The site on ribosome-binding factor A, from an unclassified member of candidate division Zixibacteria, poses a mixed chemical problem. Nonpolar side chains lie among charged groups and exposed strand backbone, so a binder must cover greasy surface while giving a partner to any polar group it takes from water. The binder here is a 94-residue minibinder. All structures and effects on binding are computational predictions, not measurements.

Target sequence: MKRFNRADRVKSQILRDIQTMLEQELAAKIKGMVTFTDVEISGDLRYATVYYSVLGQEEQKKQAAQYLGGIQKRVQSDLGSLLRLKHTPEIKFAFDPSIERGMRIEQLLNEIEQEKKQSGLDHS

Starting binder: QHSKKKIVKITIENLAEKKIEGYAMIVAKLAHKLLKEYETAIITFPDGDTIELSKESKESVEEIYDKVKAKFEKILEEQEDDDGEMTIVIIEAQ

In silico complex, binder last:
């Protein structure tokens, strides 16, 4: 039986709560897909860095950084209320470039339908 | 009637121990978003297992995330090789 870690459970909860809290407003403000991917909490619990990725073009990455930077204090307040913390850590958002490096998108499979038409059948 | 379904495949070729929650959330959100346009999303894991998601099942991001994370944890538990490499996710659309 694997023993779970309290810190891992707290990190997982913060990730899910932030994703849920911000999903609709990020979807309304940014066309790319913003996902929160990791949380690092300082040992004294005063600071939390929330890492995010953006699936989108450079414009969406810039928009996400700008938007998230502007809401850090509100997110801290909302998170504190949601988790009922006596002292809520200060929130920073940080872009995680490593996520994007591991993803590849292939757009290919409908080309088989196009080759079928090229086989010489004339439909006139 | 055998009409062609719009299917998207999300293949995870390599799974690193780092940031499995982040990758699970990305895969979940991606599948959920693609099911707005596709009828079926198939998530394939490094061990060959798959999760098939239907537009009609209307699973939430959270429900998909829980399934994907559980699969990731099972795969990592069975791995003793700590190849520390980057997680690789491939998306193929028809």

At the start, the binder's first helix lies across target Met33, Thr35, Thr37 and Ile99. Its second helix forms salt bridges with target Arg16, and its fourth strand pairs with the backbone of target Gly102, Arg104 and Glu106.

## Round 1: I26F

Binder Ile26, in the first helix, rests against target Thr35, Ile99 and Met103. The prediction flags I26F as a gain in affinity, and it becomes the current lead. The ring keeps those contacts and adds target Met33 and Leu55, so its longer reach probably buries more nonpolar surface.

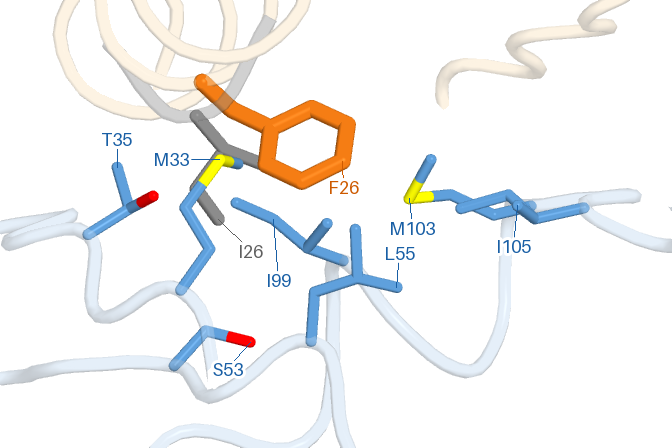
I26F, with the old side chain in gray, the new in orange, and target residues including Met33, Leu55 and Met103 in blue. In every panel, a dashed line is a polar contact in that particular model; the text counts only contacts that most of the models share.

## Round 2: G22L

Binder Gly22, in the same helix, forms a backbone hydrogen bond with target Thr37. Given G22L, the variant is expected to fall far short of the current lead. No reliable bound arrangement emerges, perhaps because leucine cannot fit where the backbones meet.

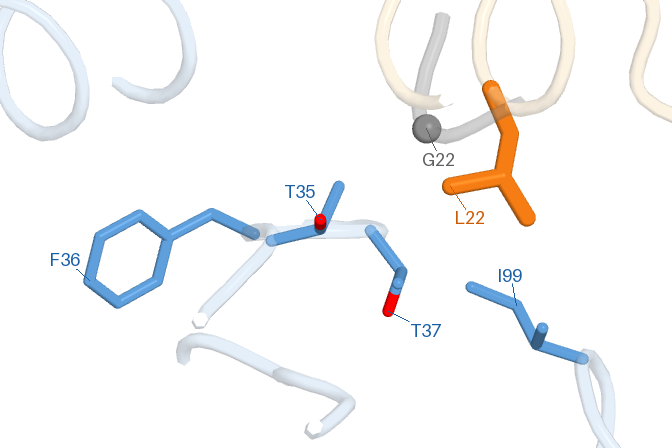
G22L beside target Thr35, Phe36, Thr37 and Ile99.

## Round 3: K19N and F26I

In the first helix, binder Lys19 forms a salt bridge with target Asp96, hydrogen-bonds to Ser98 and touches Asp38, while binder Phe26 covers the nonpolar patch. Together, K19N and F26I are predicted to render the binder much less potent. Binder Asn19 touches only target Ile99, and binder Ile26 only target Thr35 and Met103. Both charge pairing and coverage are lost, and their costs cannot be separated.

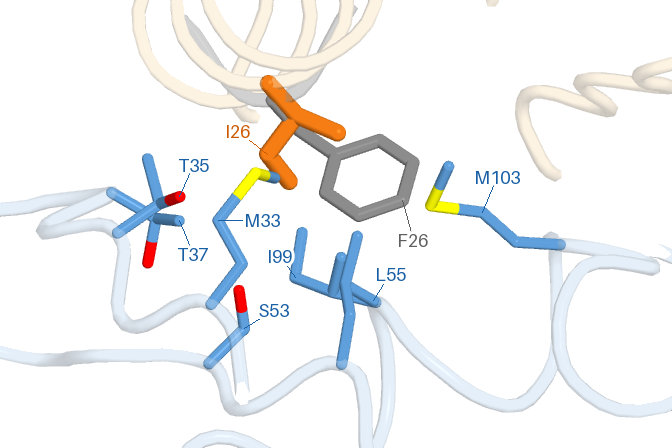
F26I among target Met33, Thr35, Leu55, Ile99 and Met103.

## Round 4: F26W

Binder Phe26 contacts target Met33, Thr35, Leu55, Ile99 and Met103. With F26W, predicted binding holds about level, and phenylalanine stays. Tryptophan keeps all these partners except Leu55, suggesting that the patch accepts a larger ring without rewarding it.

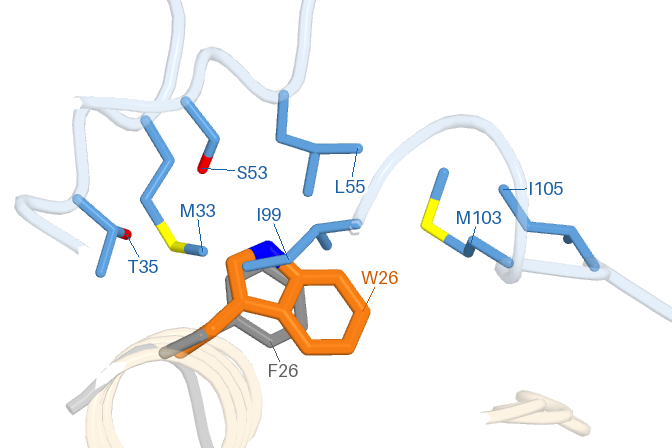
F26W among target Met33, Thr35, Leu55, Ile99 and Met103.

## Round 5: K29Y

Binder Lys29, further along the first helix, touches target Gln19 and Met33 and hydrogen-bonds to the backbone of Val34. The computed outcome of K29Y is a less stable complex. Tyrosine touches target Gln19 and bonds to Glu23, which apparently does not compensate for leaving Met33 and Val34.

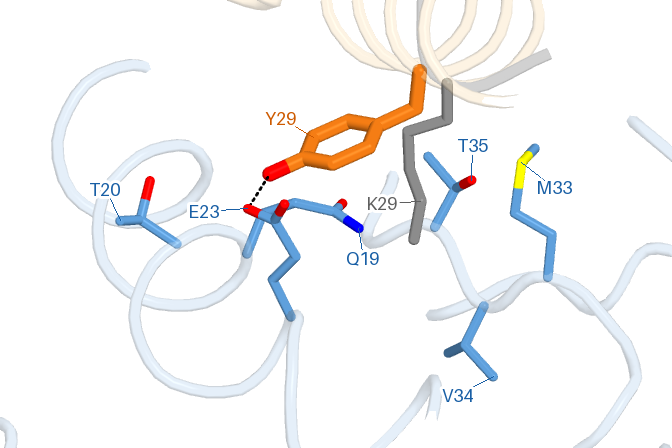
K29Y near target Gln19, Glu23, Met33 and Val34.

## Round 6: K29F

The same binder lysine, with its bond to target Val34, is now replaced by phenylalanine. The K29F variant is modelled as a much weaker binder than the current lead, with no dependable placement on the target. A plausible reason is that this ring brings tyrosine's bulk without any hydrogen-bonding group.

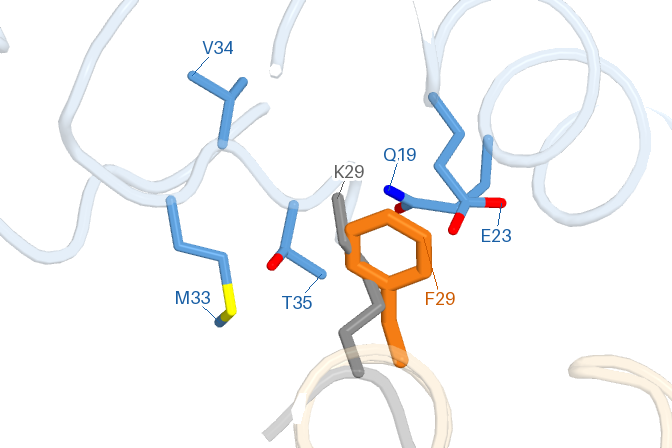
K29F near target Gln19, Met33, Val34 and Thr35.

## Round 7: K29N

Binder Lys29, still contacting target Gln19, Met33 and Val34, is replaced by asparagine. Predicted affinity rises, and K29N joins the current lead. The amide keeps the Met33 contact and Val34 backbone bond and adds a hydrogen bond to target Thr35, as the binder shifts position. A short polar group seems to suit this strand better than lysine or a ring.

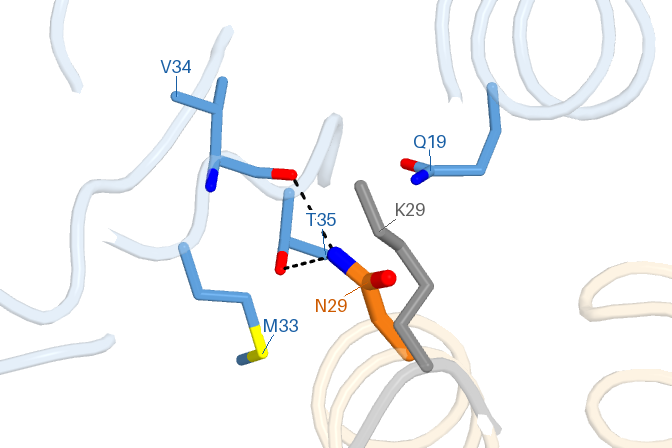
K29N beside target Met33, Val34 and Thr35.

## Round 8: M25R and M86E

Binder Met25, in the first helix, lies against target Leu15, Gln19 and Thr35, and binder Met86, in a loop, touches target Gly102. Given M25R and M86E, the variant is expected to bind less well than the current lead. The arginine retains only target Leu15, while the glutamate forms a salt bridge with target Arg104. Lost packing may outweigh the new charge pair, though neither replacement is tested alone.

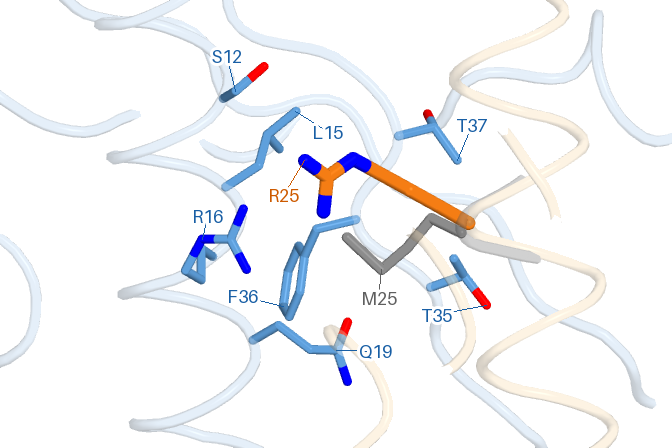
M25R near target Leu15, Arg16, Gln19 and Thr35.

## Round 9: M25L

Binder Met25, spanning target Leu15, Gln19 and Thr35, is now changed alone. M25L is predicted to make the binder far less potent. Leucine keeps the first two contacts but misses Thr35. Hydrophobicity alone appears insufficient, and methionine's slender, flexible chain may be what links the target's helix and strand.

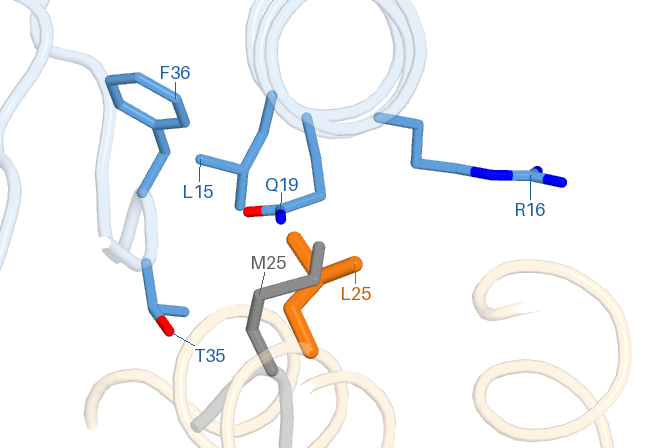
M25L near target Leu15, Gln19 and Thr35.

## Round 10: G22T

Threonine replaces binder Gly22, the backbone partner of target Thr37. The computed consequence of G22T is much poorer binding. Threonine touches Thr37 and bonds to its backbone, but the backbone-to-backbone bond disappears, as do salt bridges to target Asp96 and Arg16. The side chain probably disturbs the seating of the helix.

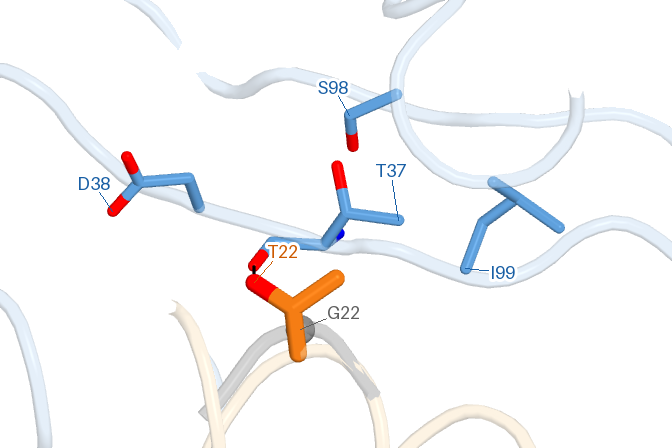
G22T beside target Thr37, Asp38, Ser98 and Ile99.

## Round 11: D66K

Binder Asp66, in the second helix, forms a salt bridge with target Arg16. D66K leaves the predicted stability of the complex about unchanged and is not kept. Lysine makes only glancing contact with Arg16, suggesting that the bridge contributes little.

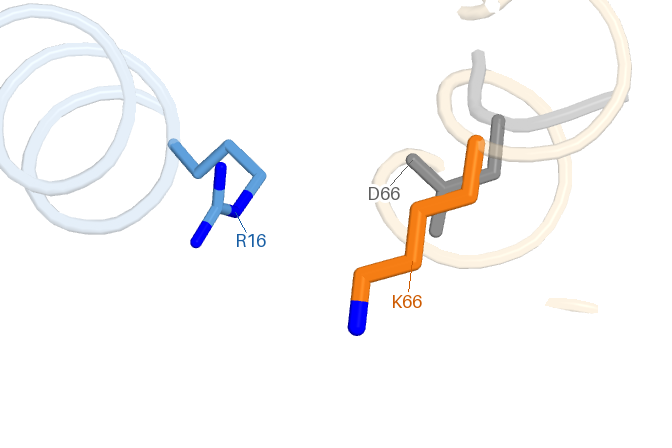
D66K beside target Arg16.

## Round 12: Y23M

Binder Tyr23, in the first helix, leans on target Ile99 and Met103. The Y23M variant is modelled as binding much like the current lead, so tyrosine stays. Methionine keeps both contacts and adds target Gly102, which suggests that an aromatic ring is dispensable here.

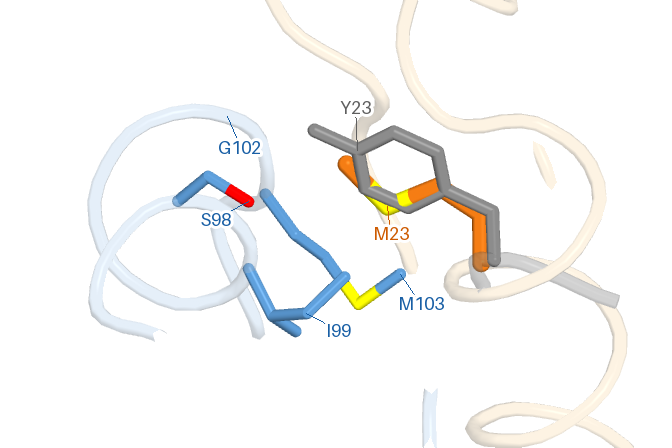
Y23M near target Ile99, Gly102 and Met103.

## Round 13: E62L

Binder Glu62, in the second helix, lies against target Arg16, pairs with its charge and hydrogen-bonds to target Thr20. E62L registers higher predicted affinity and enters the current lead. Leucine contacts target Arg16 and Gln19, and binder Val61 now also reaches Gln19. Packing against these side chains' carbon portions may be worth more than polar bonds that compete with water.

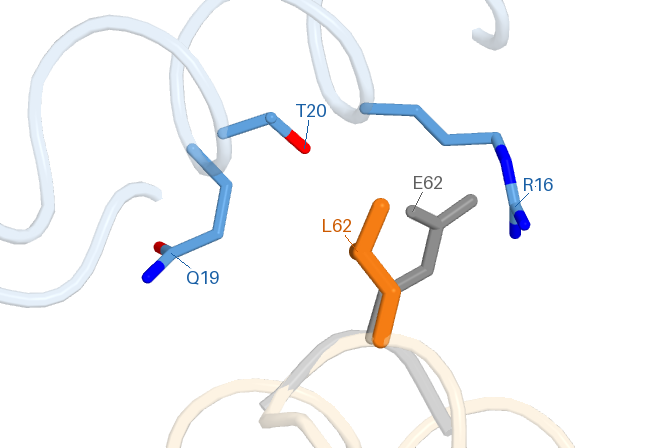
E62L beside target Arg16, Gln19 and Thr20.

## Round 14: E37K

Binder Glu37, in the first helix, has no persistent contact with the target. Given E37K, the variant is expected to roughly equal the current lead, which is retained. Lysine finds no lasting partner either, probably explaining the indifference to charge.

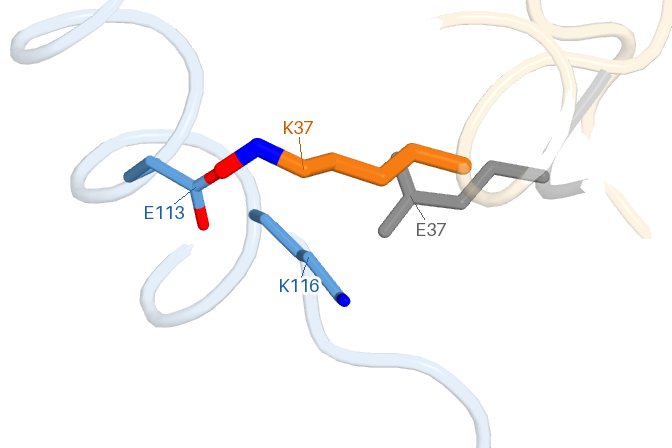
E37K with target Glu113 and Lys116.

## Round 15: G22N

Asparagine now replaces binder Gly22 at its backbone bond with target Thr37. G22N is predicted to render the binder far less potent. Asparagine touches Thr37 without that bond, the binder shifts, and its Asn29 loses the bonds to target Val34 and Thr35. New backbone bonds from binder Lys5 and Ile7 to target Glu111 and Leu109 do not rescue it. Crowding is again the likely cause.

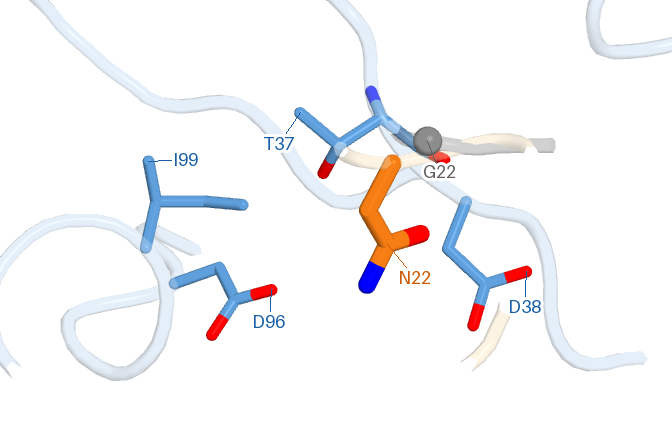
G22N beside target Thr37, Asp38, Asp96 and Ile99.

## Round 16: K19Y and F26M

In the current lead, binder Lys19 bonds to target Asp96 and Ser98, and binder Phe26 touches target Met33, Leu55 and Ile105. With K19Y and F26M, predicted binding improves, and both are carried forward. The tyrosine rests on target Ser98, while the methionine contacts target Thr35, Thr37, Ser53, Ile99 and Met103. The binder's first strand also gains contacts with target Leu108, Leu109 and Glu111. Methionine's flexibility may help the helix settle, but neither replacement can be credited alone.

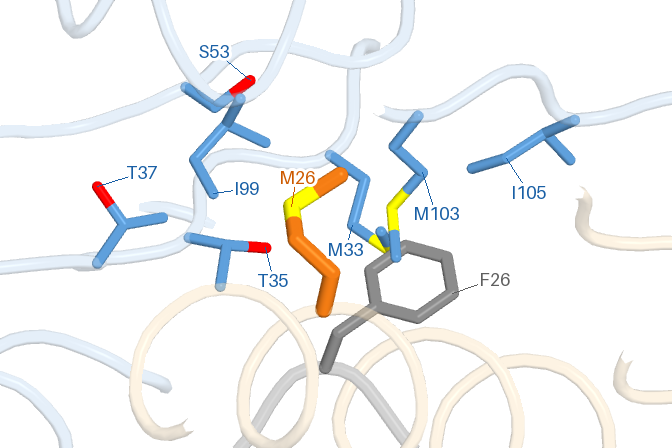
F26M among target Thr35, Thr37, Ser53, Ile99 and Met103.

## Round 17: L30D

Binder Leu30, in the first helix, sits against target Met33 and Ile105. The computed outcome of L30D is a greatly destabilized complex. Aspartate keeps only the Met33 contact, and binder Lys33 loses its own contact with that methionine. A charge against this nonpolar surface probably sheds water without compensation.

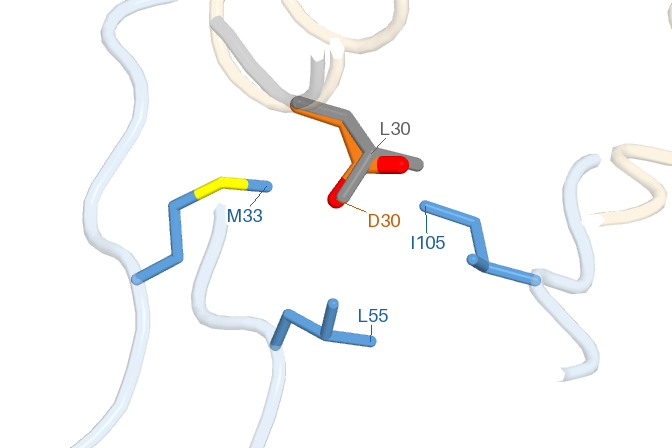
L30D near target Met33, Leu55 and Ile105.

## Round 18: Q1S

Binder Gln1, at the tip of the chain, only grazes target Glu115. The Q1S variant is predicted to bind about as well as the current lead and is not adopted. Serine makes no sustained contact, consistent with a peripheral position.

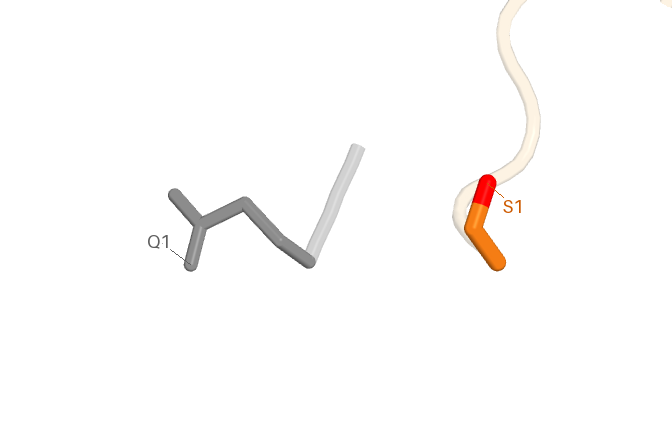
Q1S, with the old binder superimposed on the new pose and no target residue near enough to draw.

## Round 19: I7T

Binder Ile7, in the first strand, meets target Leu108 and Leu109 through both packing and backbone hydrogen bonds. The prediction flags I7T as a loss of affinity, so isoleucine stays. Threonine holds no stable contact, the binder shifts, and its Lys5 and Lys6 lose bonds to target Glu111 and Gln107. Since both side chains are branched and suit strands, the loss of nonpolar surface is the likelier cause.

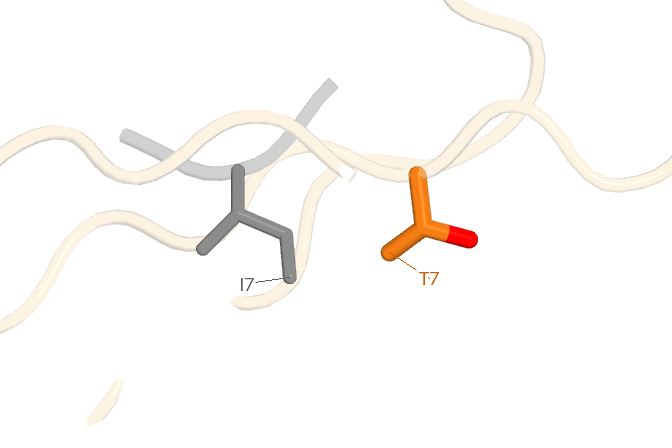
I7T, with the old binder overlaid on the new pose and no target residue within drawing range.

## The final design

The best design is the lead from round 16, which differs from the start by K19Y, I26M, K29N and E62L. It is predicted to bind far better than the start, and its interface is modelled with confidence. The binder's first strand, in place of its fourth, now pairs with the target, along the stretch from Gly102 to Glu111.

Final binder: QHSKKKIVKITIENLAEKYIEGYAMMVANLAHKLLKEYETAIITFPDGDTIELSKESKESVLEIYDKVKAKFEKILEEQEDDDGEMTIVIIEAQ

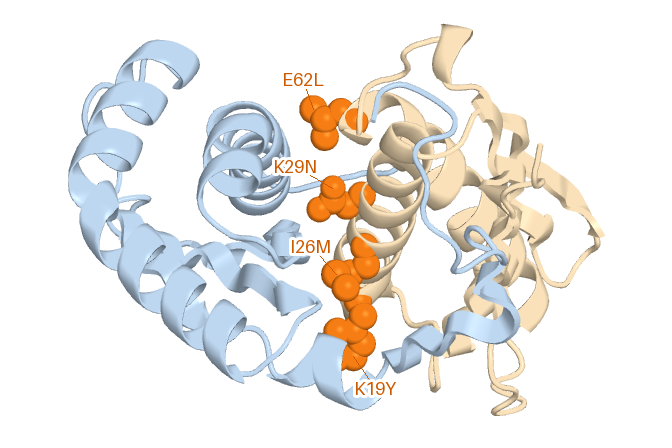
The final complex, with the target in pale blue, the binder in pale orange and side chains that differ from the start as orange spheres.

## What the target wants

The predictions favor an interface carried by the binder's first helix. Binder position 22 calls for glycine, allowing a backbone bond to target Thr37, and position 25 for methionine, spanning target Leu15, Gln19 and Thr35. Binder position 26 suits a nonpolar side chain with reach: phenylalanine, tryptophan or, alongside binder Tyr19, methionine. Asparagine is preferred at binder position 29, where it bonds to target Val34 and Thr35.

Around this core, the predictions favor binder Leu30 against target Met33 and Ile105, binder Leu62 against target Arg16 and Gln19, and binder Ile7 in a strand paired with target Leu108 and Leu109. Binder positions 1, 23, 37 and 66 tolerate the replacements tried. The changes to avoid in the binder are a side chain at 22, leucine at 25, an aromatic ring at 29, a negative charge at 30 and a small polar residue at 7.